# Mutating a minibinder against the RsbRD N-terminal domain protein

The target was the RsbT co-antagonist protein RsbRD N-terminal domain-containing protein from Chloroflexota.

Target sequence: MCEHHAEKIAEQWYQAVSTNPRTPSYHSIPKETCLFQAAFLYKNLRSAYFSDNSFQQVRQLLDQLQYIEGLYAKGVPLPEAIYALVLMRRHIWLYSEFQVLCNTALDLQQEIESVNRTLLLFDYATYILAQKYHEMAG

Starting minibinder: SSVREELEEILRLVVSKLERHLREAIEYFRRGTVSRRKVRQIIRLIMLFVNMARDIVEDSNISPRVRRELLRRLDRIVRGLRELARRV

Here is the predicted structure of the unmutated complex.
């Protein structure tokens, strides 16, 4: 399901990072570069979501793209890289989770459980991001 | 343009859904079809998602007119939730 909308979610995310005042270094990054990586991340997020070892799945996904290394090489400061993840999580919620899961007020508990599970994946990504930035700096 | 308009439409749908959930919570309380404890839980959850939506609306690249409309509607939901909470 998420794979079908990955390119559209990536476009929404790119519009966000390319204009948001908290991600200024993204405003000059070529659109195609951003879209490719975002679409790949969104497309493959599902396997990490359902995995028994979601931390390792998130690490493997980020490594496969060399996502963090690419940001560092482009001079993206760590706080902006973190906020780009915040924006990415936000568009997943808007576009797929809330629209699909929450039909009545009685479904809201199920919805918050899904939100918390996705947030955990992004907590892992944030930790790995900070860890790799620290390692690459020295 | 079309990416901005799509985002505006998605945010409108989110706010509309939250407005509906408030109406549902009021109806559940009025009819007694769920426990008061469950109604209080629903109120807290709607409030959580209203706050998430507000943060997104404030931080999104959307027209100022749409932003004002959506923030006004979200504030009205909060007032409705507070009124319901007093009765529950």
């Amino acid at each position: 399901m998420c794979e079908h909308h990955a390119e559209k979610i990536a476009e929404q995310w790119y519009q966000a990072v390319s204009t948001n005042p908290r991600t200024p270094s993204y405003h000059s990054i070529p659109k195609e570069t951003c879209l490719f990586q975002a679409a790949f991340l969104y497309k493959n997020l599902r396997s990490a979501y359902f995995s028994d070892n979601s931390f390792q799945q998130v690490r493997q996904l980020l490594d496969q793209l060399q996502y963090i290394e690419g940001l560092y090489a482009k001079g993206v400061p760590l706080p902006e890289a973190i906020y780009a993840l915040v924006l990415m999580r936000r568009h997943i919620w808007l576009y797929s989770e809330f629209q699909v899961l929450c039909n009545t007020a009685l479904d809201l508990q199920q919805e918050i459980e899904s939100v918390n599970r996705t947030l955990l994946l992004f907590d892992y990504a944030t930790y790995i991001l900070a860890q790799k930035y620290h390692e690459m700096a020295g | 343009s079309s990416v901005r308009e799509e985002l505006e439409e998605i945010l409108r749908l989110v706010v509309s859904k939250l407005e509906r959930h408030l109406r549902e919570a009021i109806e559940y309380f009025r009819r007694g079809t769920v426990s008061r404890r469950k109604v209080r839980q629903i109120i807290r959850l709607i409030m959580l998602f209203v706050n998430m939506a507000r943060d997104i609306v404030e931080d999104s690249n959307i027209s100022p007119r749409v932003r004002r409309e959506l923030l006004r509607r979200l504030d009205r939901i909060v007032r409705g939730l507070r009124e319901l909470a007093r009765r529950v």

All structures and mutation effects described here were computed, not measured in experiments.

## Step 1: L48F

The binder mutation L48F ranked about the same as the starting design, which remained the reference, the best design so far. Leu48, in helix 2, rested against the target's Ile112, and phenylalanine did likewise. The larger ring found no new partner.

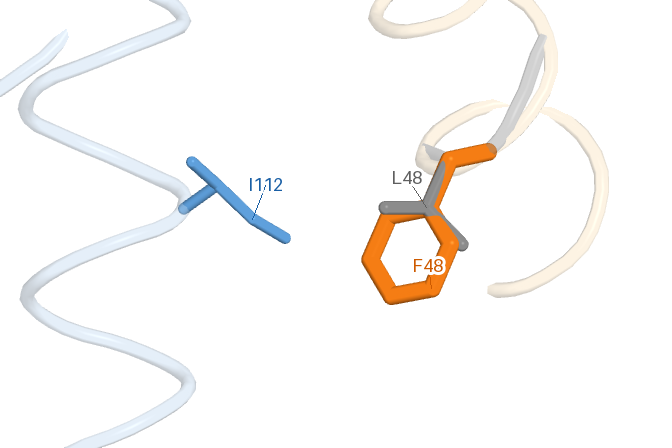
L48F beside target Ile112, with the old side chain in gray, the new one in orange and the target in blue. Dashes in these pictures mark polar contacts in a single prediction; the text follows the consensus of the predictions, so the two can differ.

## Step 2: I42F and I46V

Together, I42F and I46V in helix 2 were expected to hurt, and both were dropped. Phe42 made firmer contact with target Ala105 and Leu108 than isoleucine had, but the shorter Val46 nearly lost hold of Leu108. The binder's Arg20 and His21 also lost their hydrogen bonds to the target backbone. Those losses may have outweighed what the ring added.

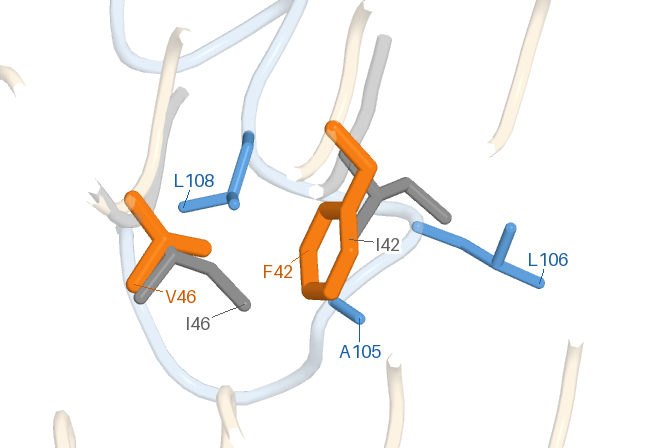
I42F and I46V with target Ala105, Leu106 and Leu108.

## Step 3: H21N

H21N, in helix 1, ranked better and became the reference. Histidine had touched target Cys102, Thr104, Ala105 and Leu108 and formed a hydrogen bond to the Ala105 backbone. Asparagine kept only the packing against Ala105 and Leu108. A smaller polar side chain may have fitted more easily beside this target loop, but the contacts alone did not explain the gain.

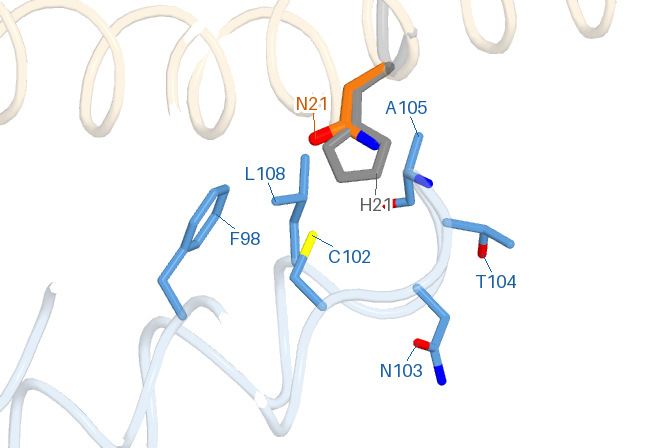
H21N among target Cys102, Asn103, Thr104, Ala105 and Leu108.

## Step 4: L18Y and L84F

The pair L18Y and L84F was expected to help, and both joined Asn21 in the reference. In helix 1, Leu18 had leaned on target Phe98. Tyrosine instead lay against Glu97 and hydrogen-bonded to it, something a leucine side chain cannot do.

Nearby contacts shifted too. Binder Leu7, Ile10 and Leu13 picked up target His91, Phe98 and Leu101, respectively, while binder Val14 and Lys17 left Phe98. Position 84, in helix 3, had no lasting contact with the target before or after. Tyr18 was therefore the likelier contributor, though it was not tested alone.

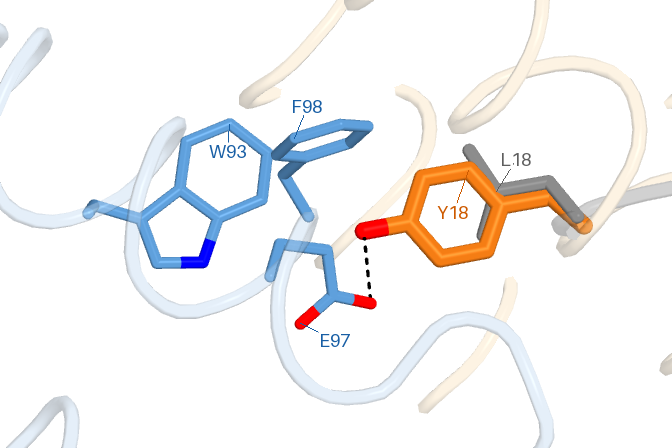
L18Y with target Trp93, Glu97 and Phe98.

## Step 5: I56F

With I56F in helix 2, the ranking hardly moved, and the reference kept isoleucine. Both side chains touched target Arg90 and Leu94, but the ring exchanged Trp93 for His91, while binder Leu7 lost its own contact with His91. The result looked like an even trade.

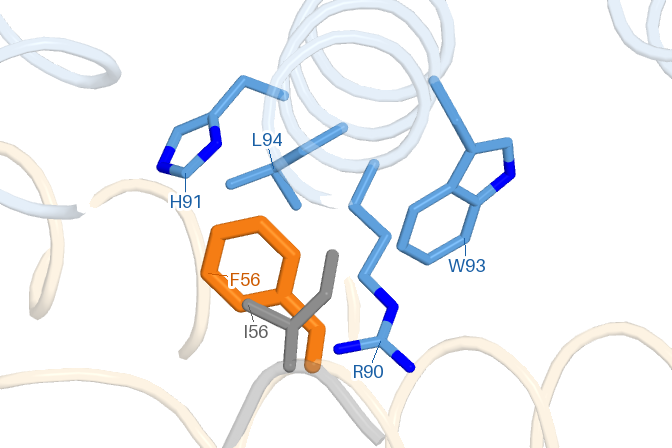
I56F against target Arg90, His91, Trp93 and Leu94.

## Step 6: K17N and D59L

Combining K17N with D59L ranked far worse, so neither was kept. In helix 1, Lys17 had formed salt bridges with target Glu97 and Glu111. In helix 2, Asp59 had paired with target Arg90 and hydrogen-bonded to Asn20 and Tyr83.

The variant could not be placed reliably on the target, leaving its new contacts unknown. Removing complementary charges at two separate sites was a plausible cause, but the two effects could not be told apart.

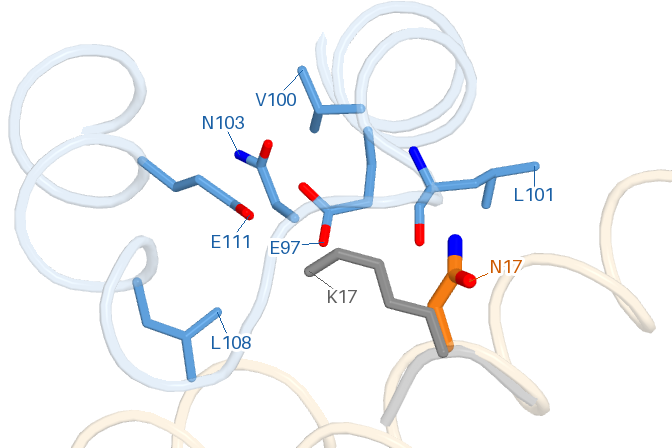
K17N, with the variant laid onto the earlier design's pose, near target Glu97, Leu101, Asn103 and Glu111.

## Step 7: L48M

L48M was expected to make little difference and was not adopted. Flexible methionine met target Ile112 just as leucine had, although binder Lys17 lost touch with target Asn103. As in step 1, this helix 2 position seemed tolerant of another hydrophobic side chain.

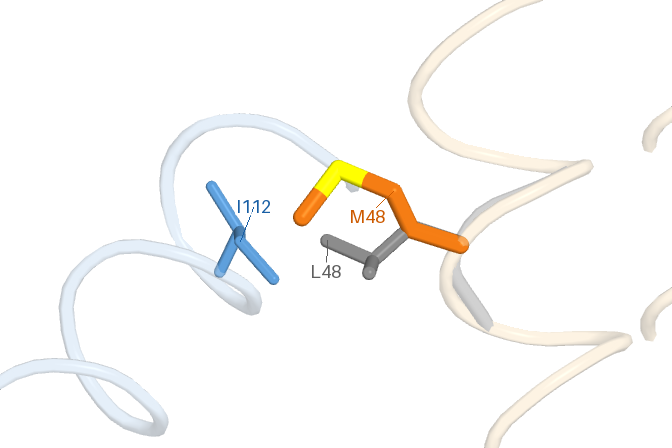
L48M next to target Ile112.

## Step 8: I46Y and L48F

The design carrying I46Y and L48F ranked far worse and was set aside. Tyr46 still touched target Leu108, and Phe48 reached Val115 as well as Ile112. Over in helix 1, however, binder Leu7, Val14 and Lys17 lost packing against target His91, Leu94 and Glu97, respectively.

Because L48F alone had been neutral on the starting design, suspicion fell on Tyr46 or the combination. A bulky ring there may have changed how the helices sat on the target.

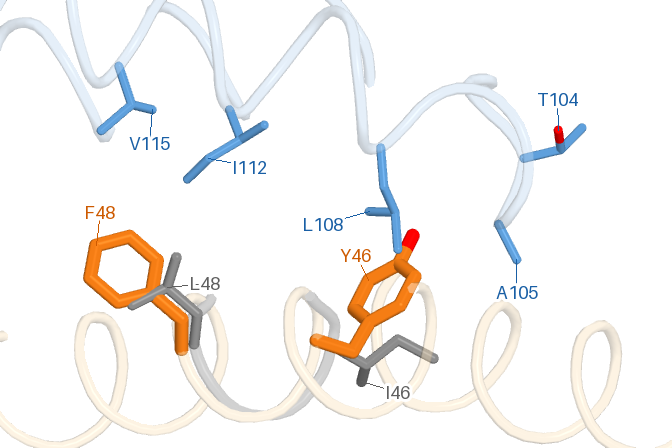
I46Y and L48F with target Ala105, Leu108, Ile112 and Val115.

## Step 9: L13F

L13F, in helix 1, was expected to hurt, so leucine stayed. Phenylalanine had the same target partners, Phe98 and Leu101, but its binder neighbor Val14 lost Leu94 and Glu97, and Lys17 no longer lay against Glu97. A new hydrogen bond from binder Glu6 to target Gln12 apparently did not compensate. The ring may have held this stretch of helix away from the surface.

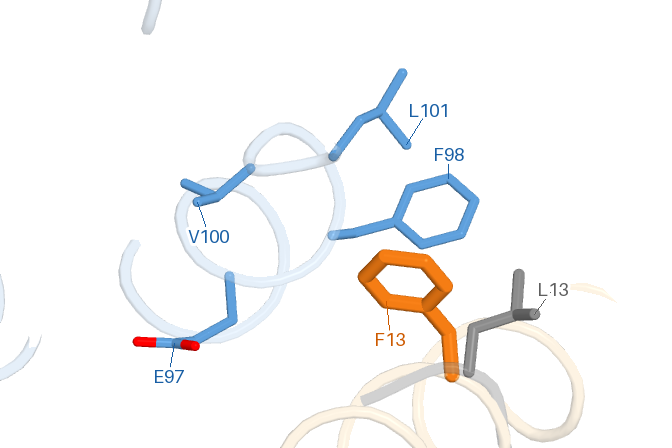
L13F near target Glu97, Phe98, Val100 and Leu101.

## Step 10: A25V

A25V ranked level with the reference, which stayed as it was. Alanine at this helix 1 position only grazed target Ala105, and the extra methyl groups of valine made the contact no more substantial.

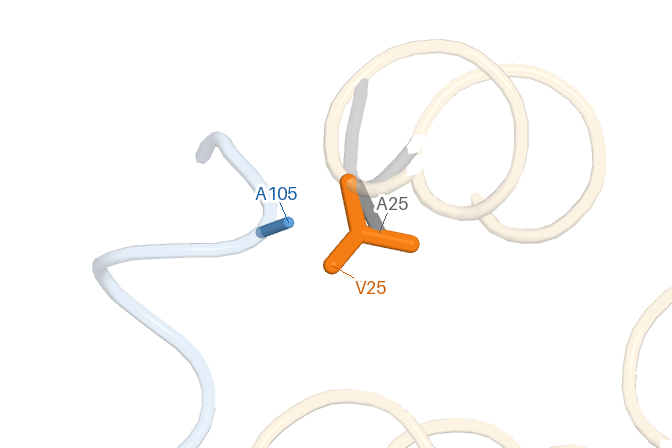
A25V beside target Ala105.

## Step 11: L13G and I46M

Pairing L13G with I46M was expected to hurt badly, and both were discarded. With no side chain, Gly13 lost target Phe98 and scarcely reached Leu101, whereas Met46 preserved the contact with Leu108. Binder Leu7 and Val14 also came away from target His91 and Leu94. Glycine removes hydrophobic surface and tends to destabilize helices, which made it a likely culprit, although methionine could not be cleared.

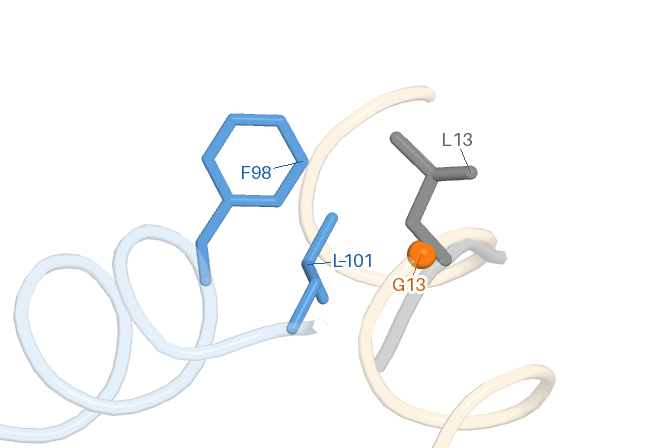
L13G with target Phe98 and Leu101.

## Step 12: L45M

The ranking was essentially unchanged by L45M, and the reference kept Leu45 in helix 2. Methionine covered the same target residues: Leu108, Gln109 and Ile112. The hydrogen bond from binder Gln41 to target Gln109 disappeared at no evident cost, suggesting that it was dispensable here.

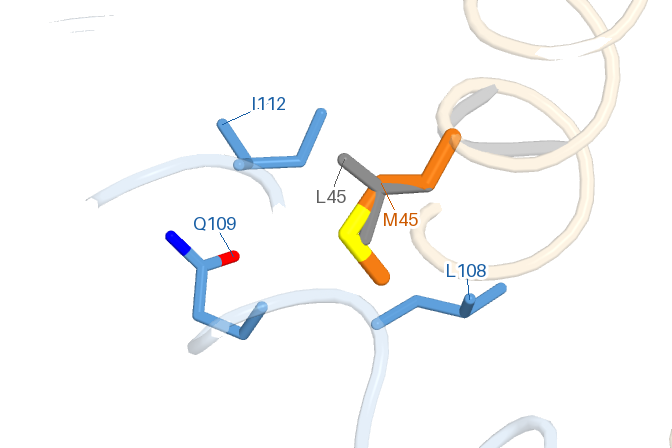
L45M against target Leu108, Gln109 and Ile112.

## Step 13: I10L and A53L

I10L and A53L together were expected neither to help nor to hurt, and were not carried forward. In helix 1, Leu10 held on to target Leu94 and Phe98 but gave up Tyr95. In helix 2, Leu53 settled against target Trp93, which alanine had only brushed. Binder Val14 and Lys17 lost some packing as well, so gains and losses may have canceled.

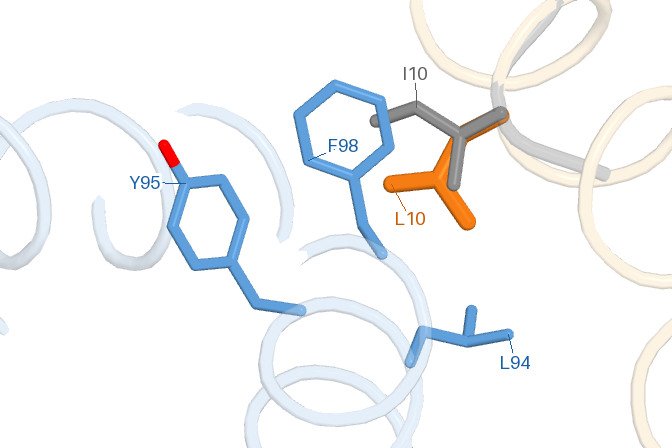
I10L with target Leu94, Tyr95 and Phe98.

## Step 14: R4H and D59P

The variant with R4H and D59P ranked worse, leaving the reference in place. Near the start of helix 1, Arg4 had no persistent target partner, and histidine merely skimmed Gln15. Pro59 gave up the salt bridge to target Arg90 and the hydrogen bonds to Asn20 and Tyr83. Losing that polar network seemed the likelier cause, perhaps compounded by proline's poor fit in helices.

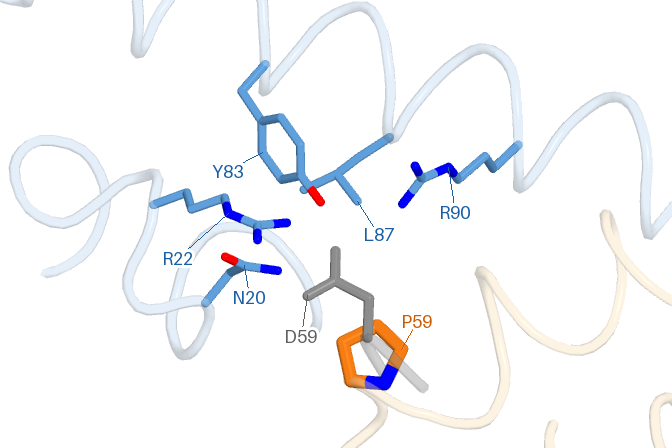
D59P near target Asn20, Arg22, Tyr83 and Arg90.

## Step 15: E24Q and Y28D

E24Q with Y28D, both in helix 1, ranked far worse and went no further. Glu24 had rested on target Thr104 and hydrogen-bonded to the Ala105 backbone, while Tyr28 had covered Leu106. Neither replacement kept a stable contact, and binder Arg20 lost its bond to the backbone of target Asn103.

Neutral glutamine is generally a weaker hydrogen-bond acceptor than glutamate, and a short, charged aspartate is a poor partner for leucine. Either change could have loosened this end of the interface.

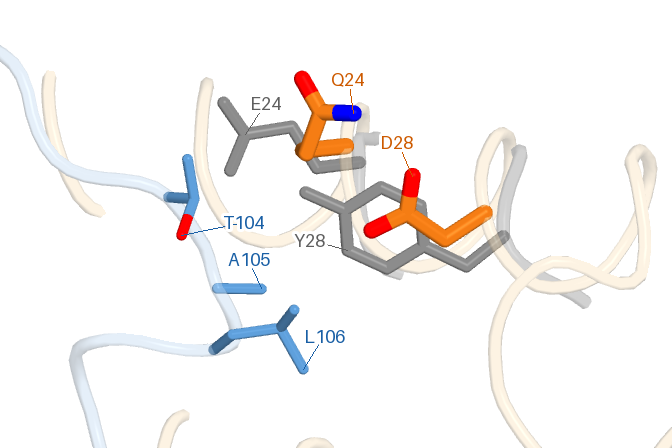
E24Q and Y28D beside target Thr104, Ala105 and Leu106.

## Step 16: Y18L and Q41L

Making Y18L alongside Q41L was expected to hurt, so the reference retained Tyr18 and Gln41. Leu18 gave up the hydrogen bond to target Glu97 and returned to Phe98, while Leu41 in helix 2 could not hydrogen-bond to target Gln109.

The contacts that binder Leu7, Ile10 and Leu13 had gained in step 4 vanished even though Phe84 remained. This strengthened the case for tyrosine, although Q41L may have shared in the decline.

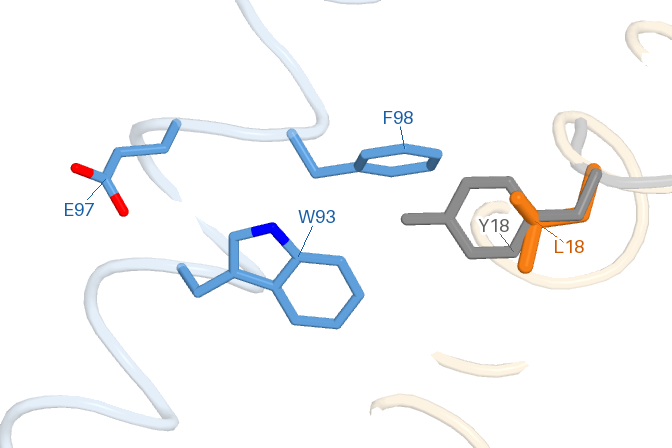
Y18L with target Trp93, Glu97 and Phe98.

## Step 17: V34I and D59E

V34I plus D59E ranked on a par with the reference and did not replace it. In a binder loop, Ile34 made fuller contact with target Leu106 than valine had. Glu59 kept the salt bridge to target Arg90 and the hydrogen bond to Tyr83, and exchanged the bonds to Asn20 for a salt bridge with Arg22. Unlike leucine or proline, it preserved the negative charge, which may explain why it was tolerated.

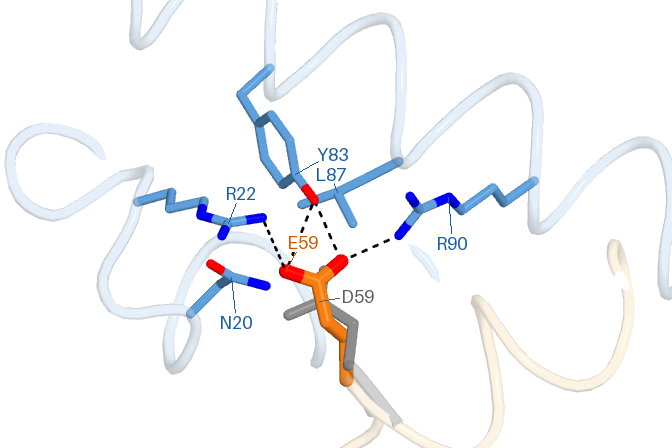
D59E among target Asn20, Arg22, Tyr83 and Arg90.

## The design with L18Y, H21N and L84F

The best design overall was the reference established in step 4, carrying L18Y, H21N and L84F. It ranked better than the start, and its interface was predicted with confidence.

Final sequence: SSVREELEEILRLVVSKYERNLREAIEYFRRGTVSRRKVRQIIRLIMLFVNMARDIVEDSNISPRVRRELLRRLDRIVRGLREFARRV

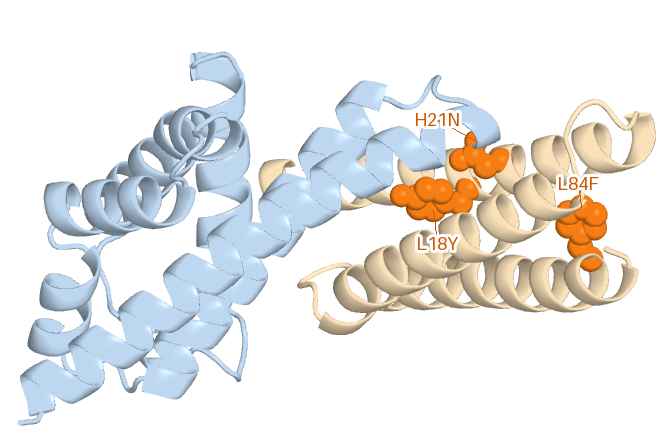
The whole final complex, with the target in pale blue, the binder in pale orange and the L18Y, H21N and L84F side chains as orange spheres.

## What this target wants from a binder

The predictions favored two binder helices covering a largely hydrophobic surface. On helix 1, Ile10, Leu11, Leu13 and Val14 supplied aliphatic side chains for the patch formed by target Leu94, Tyr95, Phe98 and Leu101. On helix 2, Leu45, Ile46, Leu48, Phe49, Met52 and Ile56 covered the area around target Trp93, Leu108, Ile112 and Val115. Positions 45, 48 and 56 accepted other hydrophobic residues without an expected benefit.

Around that core, the favored chemistry was more specific. Binder position 17 carried a positive charge for target Glu97 and Glu111, position 18 a tyrosine for Glu97, and position 59 an acid for Arg90 and Tyr83. At position 21, the only site where a lone mutation improved the ranking, compact asparagine was preferred to histidine, and in the final model it hydrogen-bonded to the backbone of target Asn103. Nearby, binder Glu24 offered an acceptor to the target's Ala105 backbone, and Tyr28 a ring to Leu106.

The predictions argued against stripping those charges and hydrogen bonds, replacing Leu13 with a ring or glycine, and moving away from isoleucine at position 46. Apart from L13F, these warnings came from paired mutations, so they are less certain for any single position. Extra bulk alone brought no predicted gain, and the best design combined well-fitting hydrophobic side chains with polar groups matched to the target.